Engineer: The site on this nucleotidyltransferase from the Microgenomates group has exposed hydrophobic side chains beside acidic ones. How does a minibinder cover the first kind while satisfying the second?

The target sequence: MIKSAENKLTLKKIRDIISKEKGVLSRKFGVTKLGIFGSYVFGDYKNDSDVDILVEYNKKLSLFDFVDAEEYLSKKIGKKVDLVSKNSLKKYIKSDILGSAIYV

The starting binder: MTLEEKIEAGENYIRRLKRLYELATTLWPEKTQLELAEEIKAKIKMFREEGDDVSLFLAAVSQEYLDMLEAFIAQ

Analyst: The structures here are models, so every effect on binding is a prediction rather than a measurement. The binder's first two helices lie against the target's Leu63, Phe64 and Val67, with the target's Asp68, Glu70, Glu71 and Asp82 nearby. All substitutions are in the binder, and the contact partners we name belong to the target.

Engineer: Take Leu17 to Ile, Leu27 to Arg, Trp28 to Phe and Lys43 to Tyr. Leu17 grazes Phe64, Leu27 grazes Lys90, Trp28 rests on Leu63, and Lys43 on Phe64.

Analyst: This variant is expected to help, and becomes the current lead. Arg27 forms a salt bridge with Asp82 and a hydrogen bond to the Leu83 backbone. Ile17 and Tyr43 pack against Phe64, while Phe28 stays on Leu63. Charge pairing and better packing may both contribute.

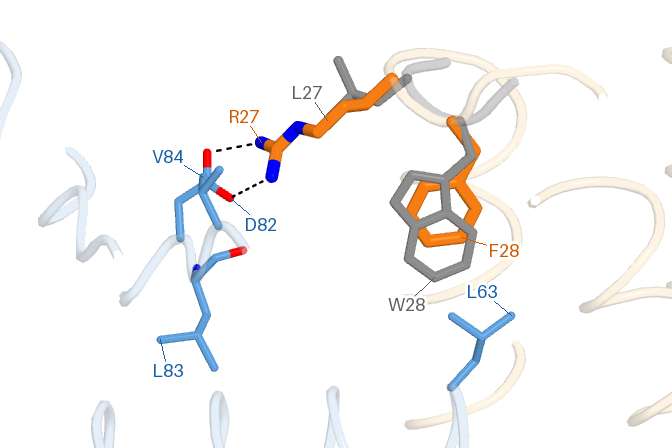
Leu27 to Arg and Trp28 to Phe near target Leu63 and Asp82, with old side chains gray, new ones orange and target residues blue. These views use one predicted model apiece and draw its polar contacts as dashes; the text counts only contacts that most of the models share.

Engineer: What about Arg16 to Tyr, Arg19 to Lys, Glu39 to His and Tyr43 to Val? Both arginines touch Val67; Arg16 pairs with Asp68, Arg19 with Glu70 and Asp82. Glu39 hydrogen-bonds to the backbone of Leu63 and Phe64, and Tyr43 touches Phe64.

Analyst: They are expected to hurt badly. No reliable binding arrangement emerges, perhaps because charge pairing and packing are disturbed together.

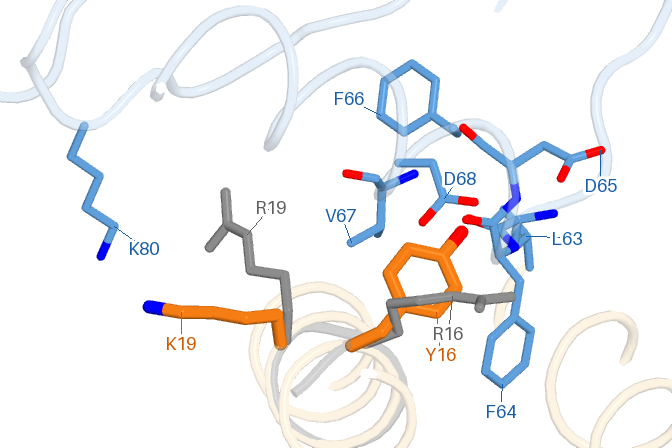
Arg16 to Tyr and Arg19 to Lys, overlaid on the earlier pose near target Val67 and Asp68.

Engineer: And Tyr13 to Glu, Arg27 to Gln and Glu35 to Asn? Tyr13 lies on Phe64, Arg27 pairs with Asp82, and Glu35 brushes Leu63.

Analyst: That is expected to hurt. The binder shifts, and Gln27 hydrogen-bonds to Ser88 and nearby backbone, but Glu13 and Asn35 make no stable contact. Arg16 slips off Phe64 and Val67, and Arg15 loses its bridge to Glu71. The new bonds apparently fail to compensate.

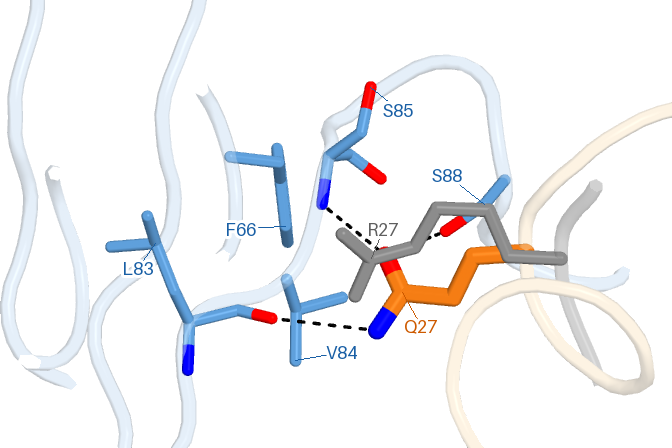
Arg27 to Gln near target Leu83, Ser85 and Ser88, with the old binder overlaid on the new pose.

Engineer: Consider Arg16 to Ala, Leu20 to Phe, Arg27 to Pro and Tyr43 to Ala. The arginines bridge to Asp68 and Asp82, Leu20 touches Leu63, Phe64 and Val67, and Tyr43 meets Phe64.

Analyst: These are expected to hurt severely, leaving the binder's placement uncertain. Salt bridges become impossible at 16 and 27, and proline may distort the helix end.

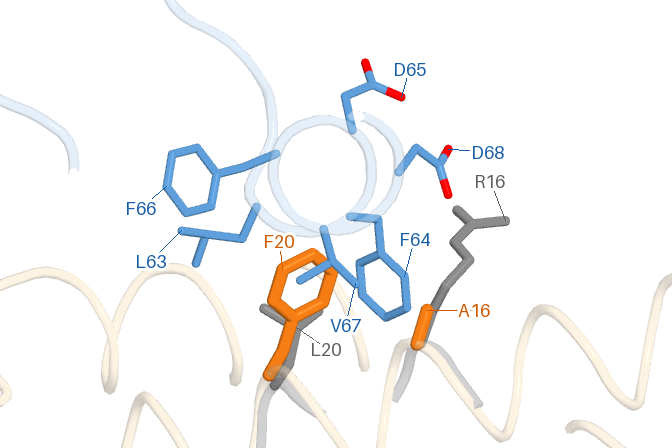
Leu20 to Phe and Arg16 to Ala, overlaid on the earlier pose near target Leu63, Phe64 and Asp68.

Engineer: On helix 2, take Glu35 to Gln, Glu39 to Ile and Tyr43 to Lys. Glu35 skims Leu63, Glu39 bonds to the target backbone, and Tyr43 covers Phe64.

Analyst: This is expected to hurt greatly, with no dependable complex. Isoleucine's side chain cannot hydrogen-bond and lysine lacks tyrosine's ring, either of which might matter.

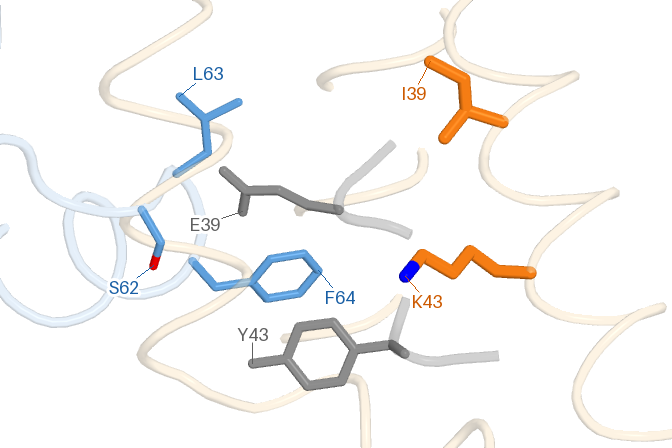
Glu39 to Ile and Tyr43 to Lys, overlaid on the earlier pose near target Ser62, Leu63 and Phe64.

Engineer: How about Leu20 to Ala, Pro29 to Asp and Ala60 to Glu? Leu20 contacts Leu63, Phe64 and Val67; the others have no stable partner.

Analyst: The set is expected to help, and gives us a new current lead. Ala20 touches only Leu63, but Leu23 now reaches Phe66 and Leu36 reaches Phe64, while Glu39 lets go of Ser62 and Leu63. A smaller side chain may let the helices settle differently, though Asp29 and Glu60, still off the interface, could contribute.

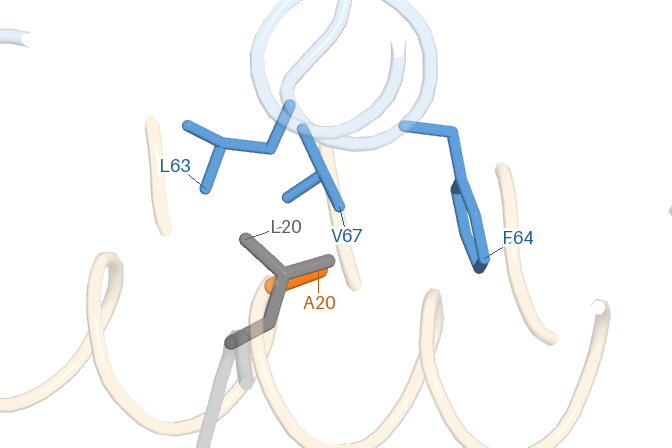
Leu20 to Ala beside target Leu63, Phe64 and Val67.

Engineer: Now Arg15 to Asn, Arg19 to His, Leu36 to Gln and Glu39 to Phe? Arg15 only grazes Glu71, Arg19 bridges Glu70 and Asp82, Leu36 covers Leu63 and Phe64, and Glu39 touches Phe64.

Analyst: Together they are expected to hurt considerably. Asn15 loses contact, Phe39 meets Ser62, and Gln36 adds a bond to the Leu63 backbone. His19 hydrogen-bonds to Glu70, probably a poor substitute for arginine's salt bridges.

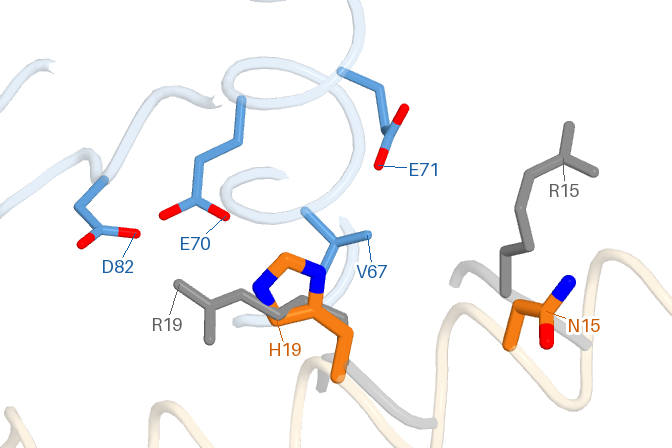
Arg19 to His and Arg15 to Asn near target Glu70, Glu71 and Asp82.

Engineer: Take Ile17 to Phe, Arg19 to Leu, Phe28 to Gln and Glu39 to Ser. Ile17 and Glu39 touch Phe64, Arg19 holds its acids, and Phe28 lies against Leu63, Ser85 and Ser88.

Analyst: That is expected to hurt heavily. The binder finds no convincing position, plausibly because it loses both Arg19's charge and Phe28's ring.

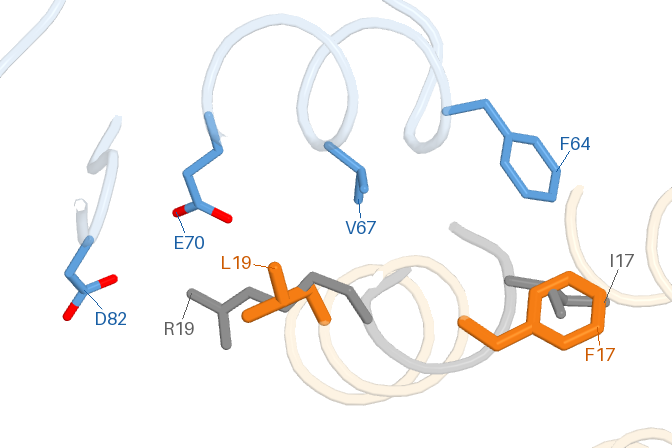
Arg19 to Leu and Ile17 to Phe near target Phe64, Glu70 and Asp82.

Engineer: What of Arg19 to Gln, Arg27 to Asn and Leu36 to Ala? Both arginines pair with Asp82, and Leu36 spans Leu63 and Phe64.

Analyst: They are expected to hurt substantially. Gln19 keeps only Val67, Asn27 makes glancing contacts, and Ala36 keeps only Leu63, while Ala20 moves from Leu63 to Phe64. Leaving Asp82 unpaired is a likely cost.

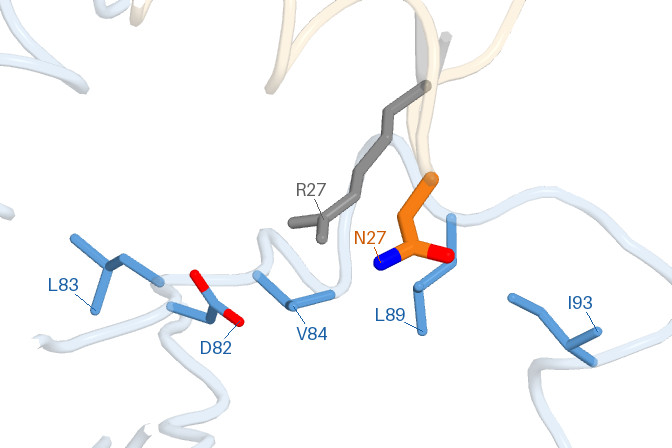
Arg27 to Asn near target Asp82, Val84 and Leu89.

Engineer: Suppose we have Arg19 to Glu, Glu35 to Gln and Glu39 to Tyr. Arg19 bridges Glu70 and Asp82, Glu35 now pairs with target Lys60, and Glu39 touches Phe64.

Analyst: This is expected to hurt sharply, and no trustworthy pose results. Glu19 would face acids, so repulsion is a reasonable suspect.

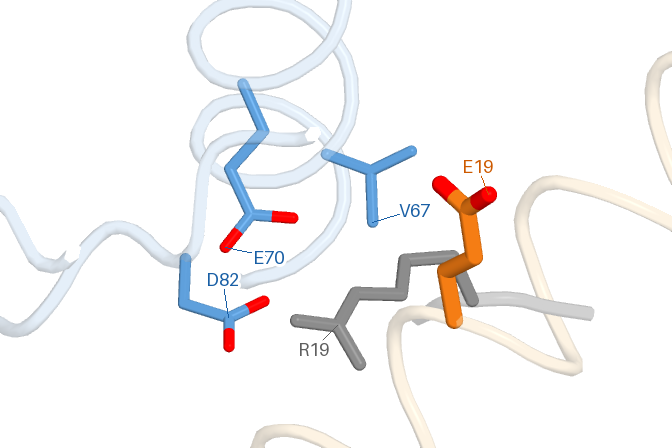
Arg19 to Glu near target Val67, Glu70 and Asp82.

Engineer: On helix 1, consider Arg16 to Lys, Ile17 to Val, Arg19 to Phe and Ala20 to Gly. The arginines hold their salt bridges, Ile17 touches Phe64, and Ala20 touches Leu63.

Analyst: The combination is expected to hurt badly, with the docking unresolved. Phe19 cannot pair with acids, and glycine may loosen the helix.

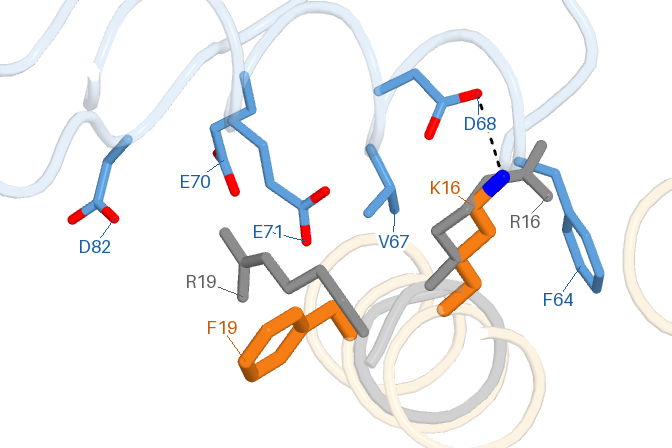
Arg16 to Lys and Arg19 to Phe near target Asp68, Glu70 and Asp82.

Engineer: And Arg16 to Val, Arg27 to Leu and Glu35 to Trp? The originals pair with the target's Asp68, Asp82 and Lys60, respectively.

Analyst: These are expected to hurt greatly. No credible complex forms, presumably because hydrophobic side chains cannot satisfy those charges.

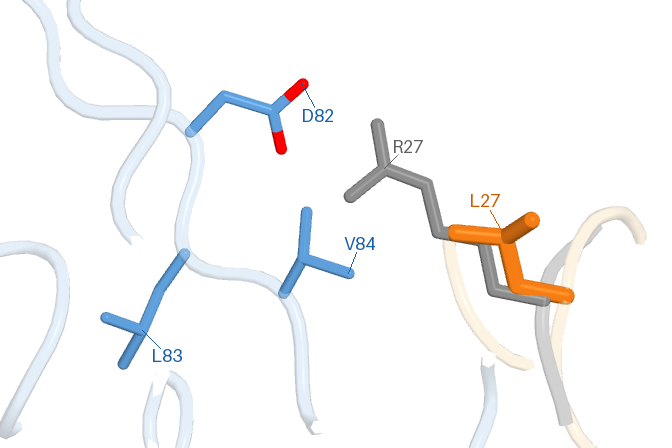
Arg27 to Leu, overlaid on the earlier pose near target Asp82, Leu83 and Val84.

Engineer: Take Arg19 to Leu, Ala24 to Gly and Glu39 to Met. Arg19 touches Val67 besides its acids, Ala24 brushes Leu63, and Glu39 meets Phe64.

Analyst: Those are expected to hurt severely. Leu19 retains Val67, Gly24 still brushes Leu63, and Met39 touches Ser62 and Phe64. Since the packing survives, suspicion falls on the lost salt bridges, although glycine could also matter.

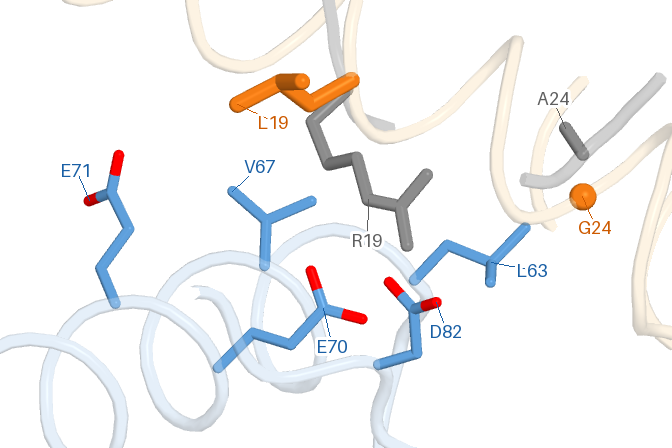
Arg19 to Leu and Ala24 to Gly near target Leu63, Val67, Glu70 and Asp82.

Engineer: What about Ile17 to Leu, Ala20 to Leu and Glu35 to Asp? Their present partners are Phe64, Leu63 and Lys60, in that order.

Analyst: The variant is expected to hurt. Leu17 keeps Phe64, Leu20 regains Phe64 and Val67, and Arg27 gains contacts around Leu89. However, Leu23 leaves Phe66, Leu36 leaves Phe64, and the shorter Asp35 misses Lys60. Bulk at 20 may hold its neighbors away.

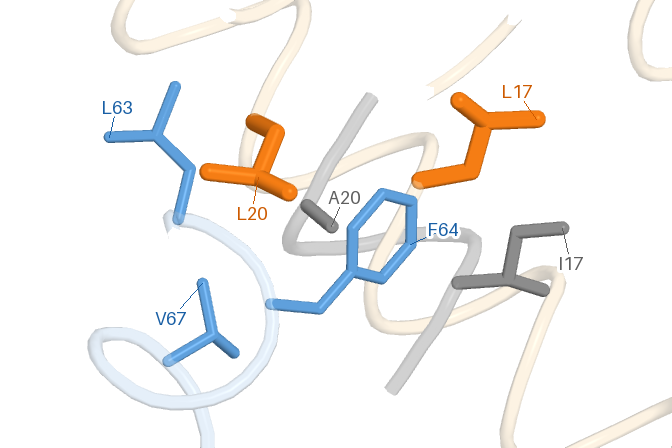
Ala20 to Leu and Ile17 to Leu beside target Leu63, Phe64 and Val67.

Engineer: Consider Ile17 to Leu with Glu49 to Ala, Ser55 to Ala and Ala74 to Arg. Only Ile17 has a steady partner, Phe64.

Analyst: This is expected to make little difference, so the current lead stays. Leu17 packs on Phe64 and the rest remain off the interface, suggesting either isomer serves at 17.

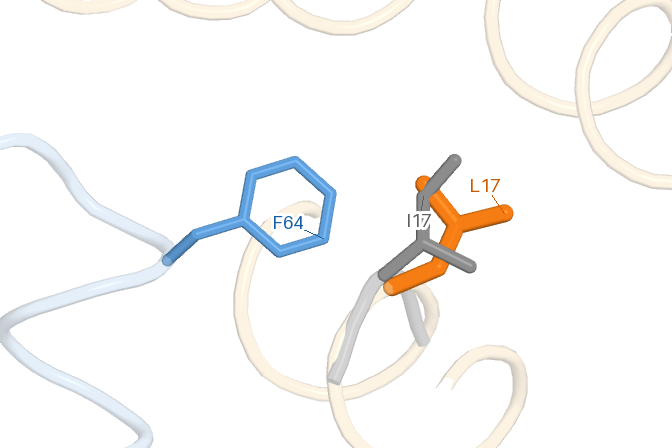
Ile17 to Leu beside target Phe64.

Engineer: And Arg16 to Lys, Leu36 to Phe, Ile40 to Met and Tyr43 to Leu? All touch Phe64; Arg16 also pairs with Asp68.

Analyst: Binding is expected to stay about the same, and the current lead stands. Lys16 preserves the salt bridge, and Phe36 and Leu43 preserve the packing, though Met40 loses contact. Conserving charge and hydrophobic character seems sufficient here.

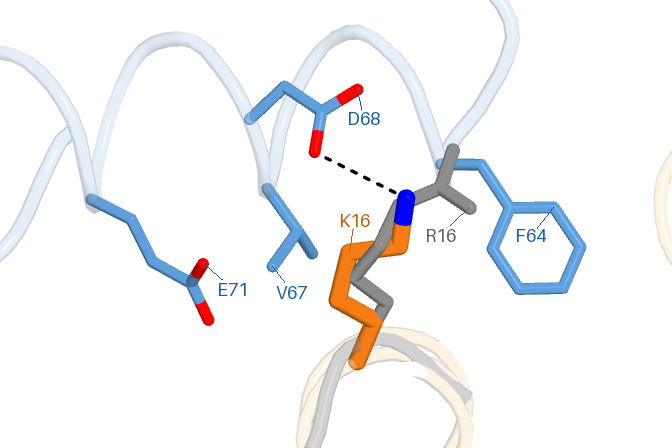
Arg16 to Lys near target Phe64, Val67 and Asp68.

Engineer: How about Tyr13 to Asp, Arg16 to Glu and Leu23 to Asp? Tyr13 rests on Phe64, Arg16 pairs with Asp68, and Leu23 covers Phe66.

Analyst: They are expected to hurt heavily, leaving no well-defined pose. The new acids would face aromatic rings and Asp68, probably an unfavorable setting.

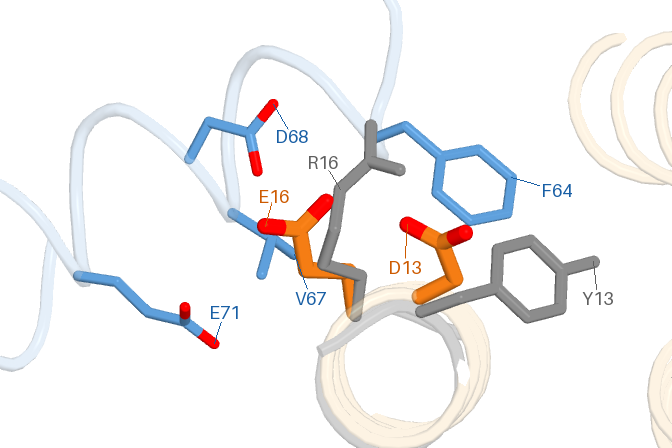
Arg16 to Glu and Tyr13 to Asp, overlaid on the earlier pose near target Phe64 and Asp68.

Engineer: Which design comes out best overall?

Analyst: The one carrying Ile17, Ala20, Arg27, Phe28, Asp29, Tyr43 and Glu60. It is predicted to bind far better than the start, with a confidently modelled interface.

Its sequence: MTLEEKIEAGENYIRRIKRAYELATTRFDEKTQLELAEEIKAYIKMFREEGDDVSLFLAEVSQEYLDMLEAFIAQ

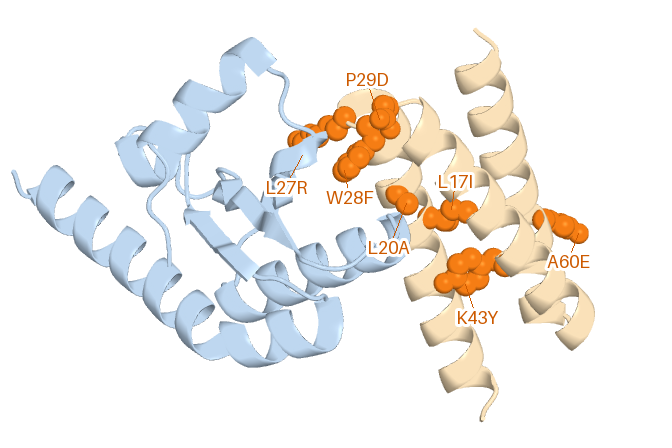
The whole complex, target pale blue and binder pale orange, with side chains that differ from the start as orange spheres.

Engineer: So what does this target want from a binder?

Analyst: The predictions favor a hydrophobic center edged with complementary charges. Binder positions 13, 17, 36 and 43 suit aromatic or aliphatic side chains around target Phe64. Binder Phe28 and Leu36 cover target Leu63, binder Leu23 covers target Phe66, and alanine appears preferable to leucine at 20.

At the edge, they favor arginine or lysine at 16 for target Asp68, Arg19 for Glu70 and Asp82, Arg27 for Asp82, and Glu35 for Lys60. Every variant replacing Arg19 or Glu39 is expected to hurt greatly, though substitutions always come in groups, so individual roles remain inferences. The predictions argue against neutralizing or reversing the edge charges, and against placing acids at 13 or 23, over the target's rings.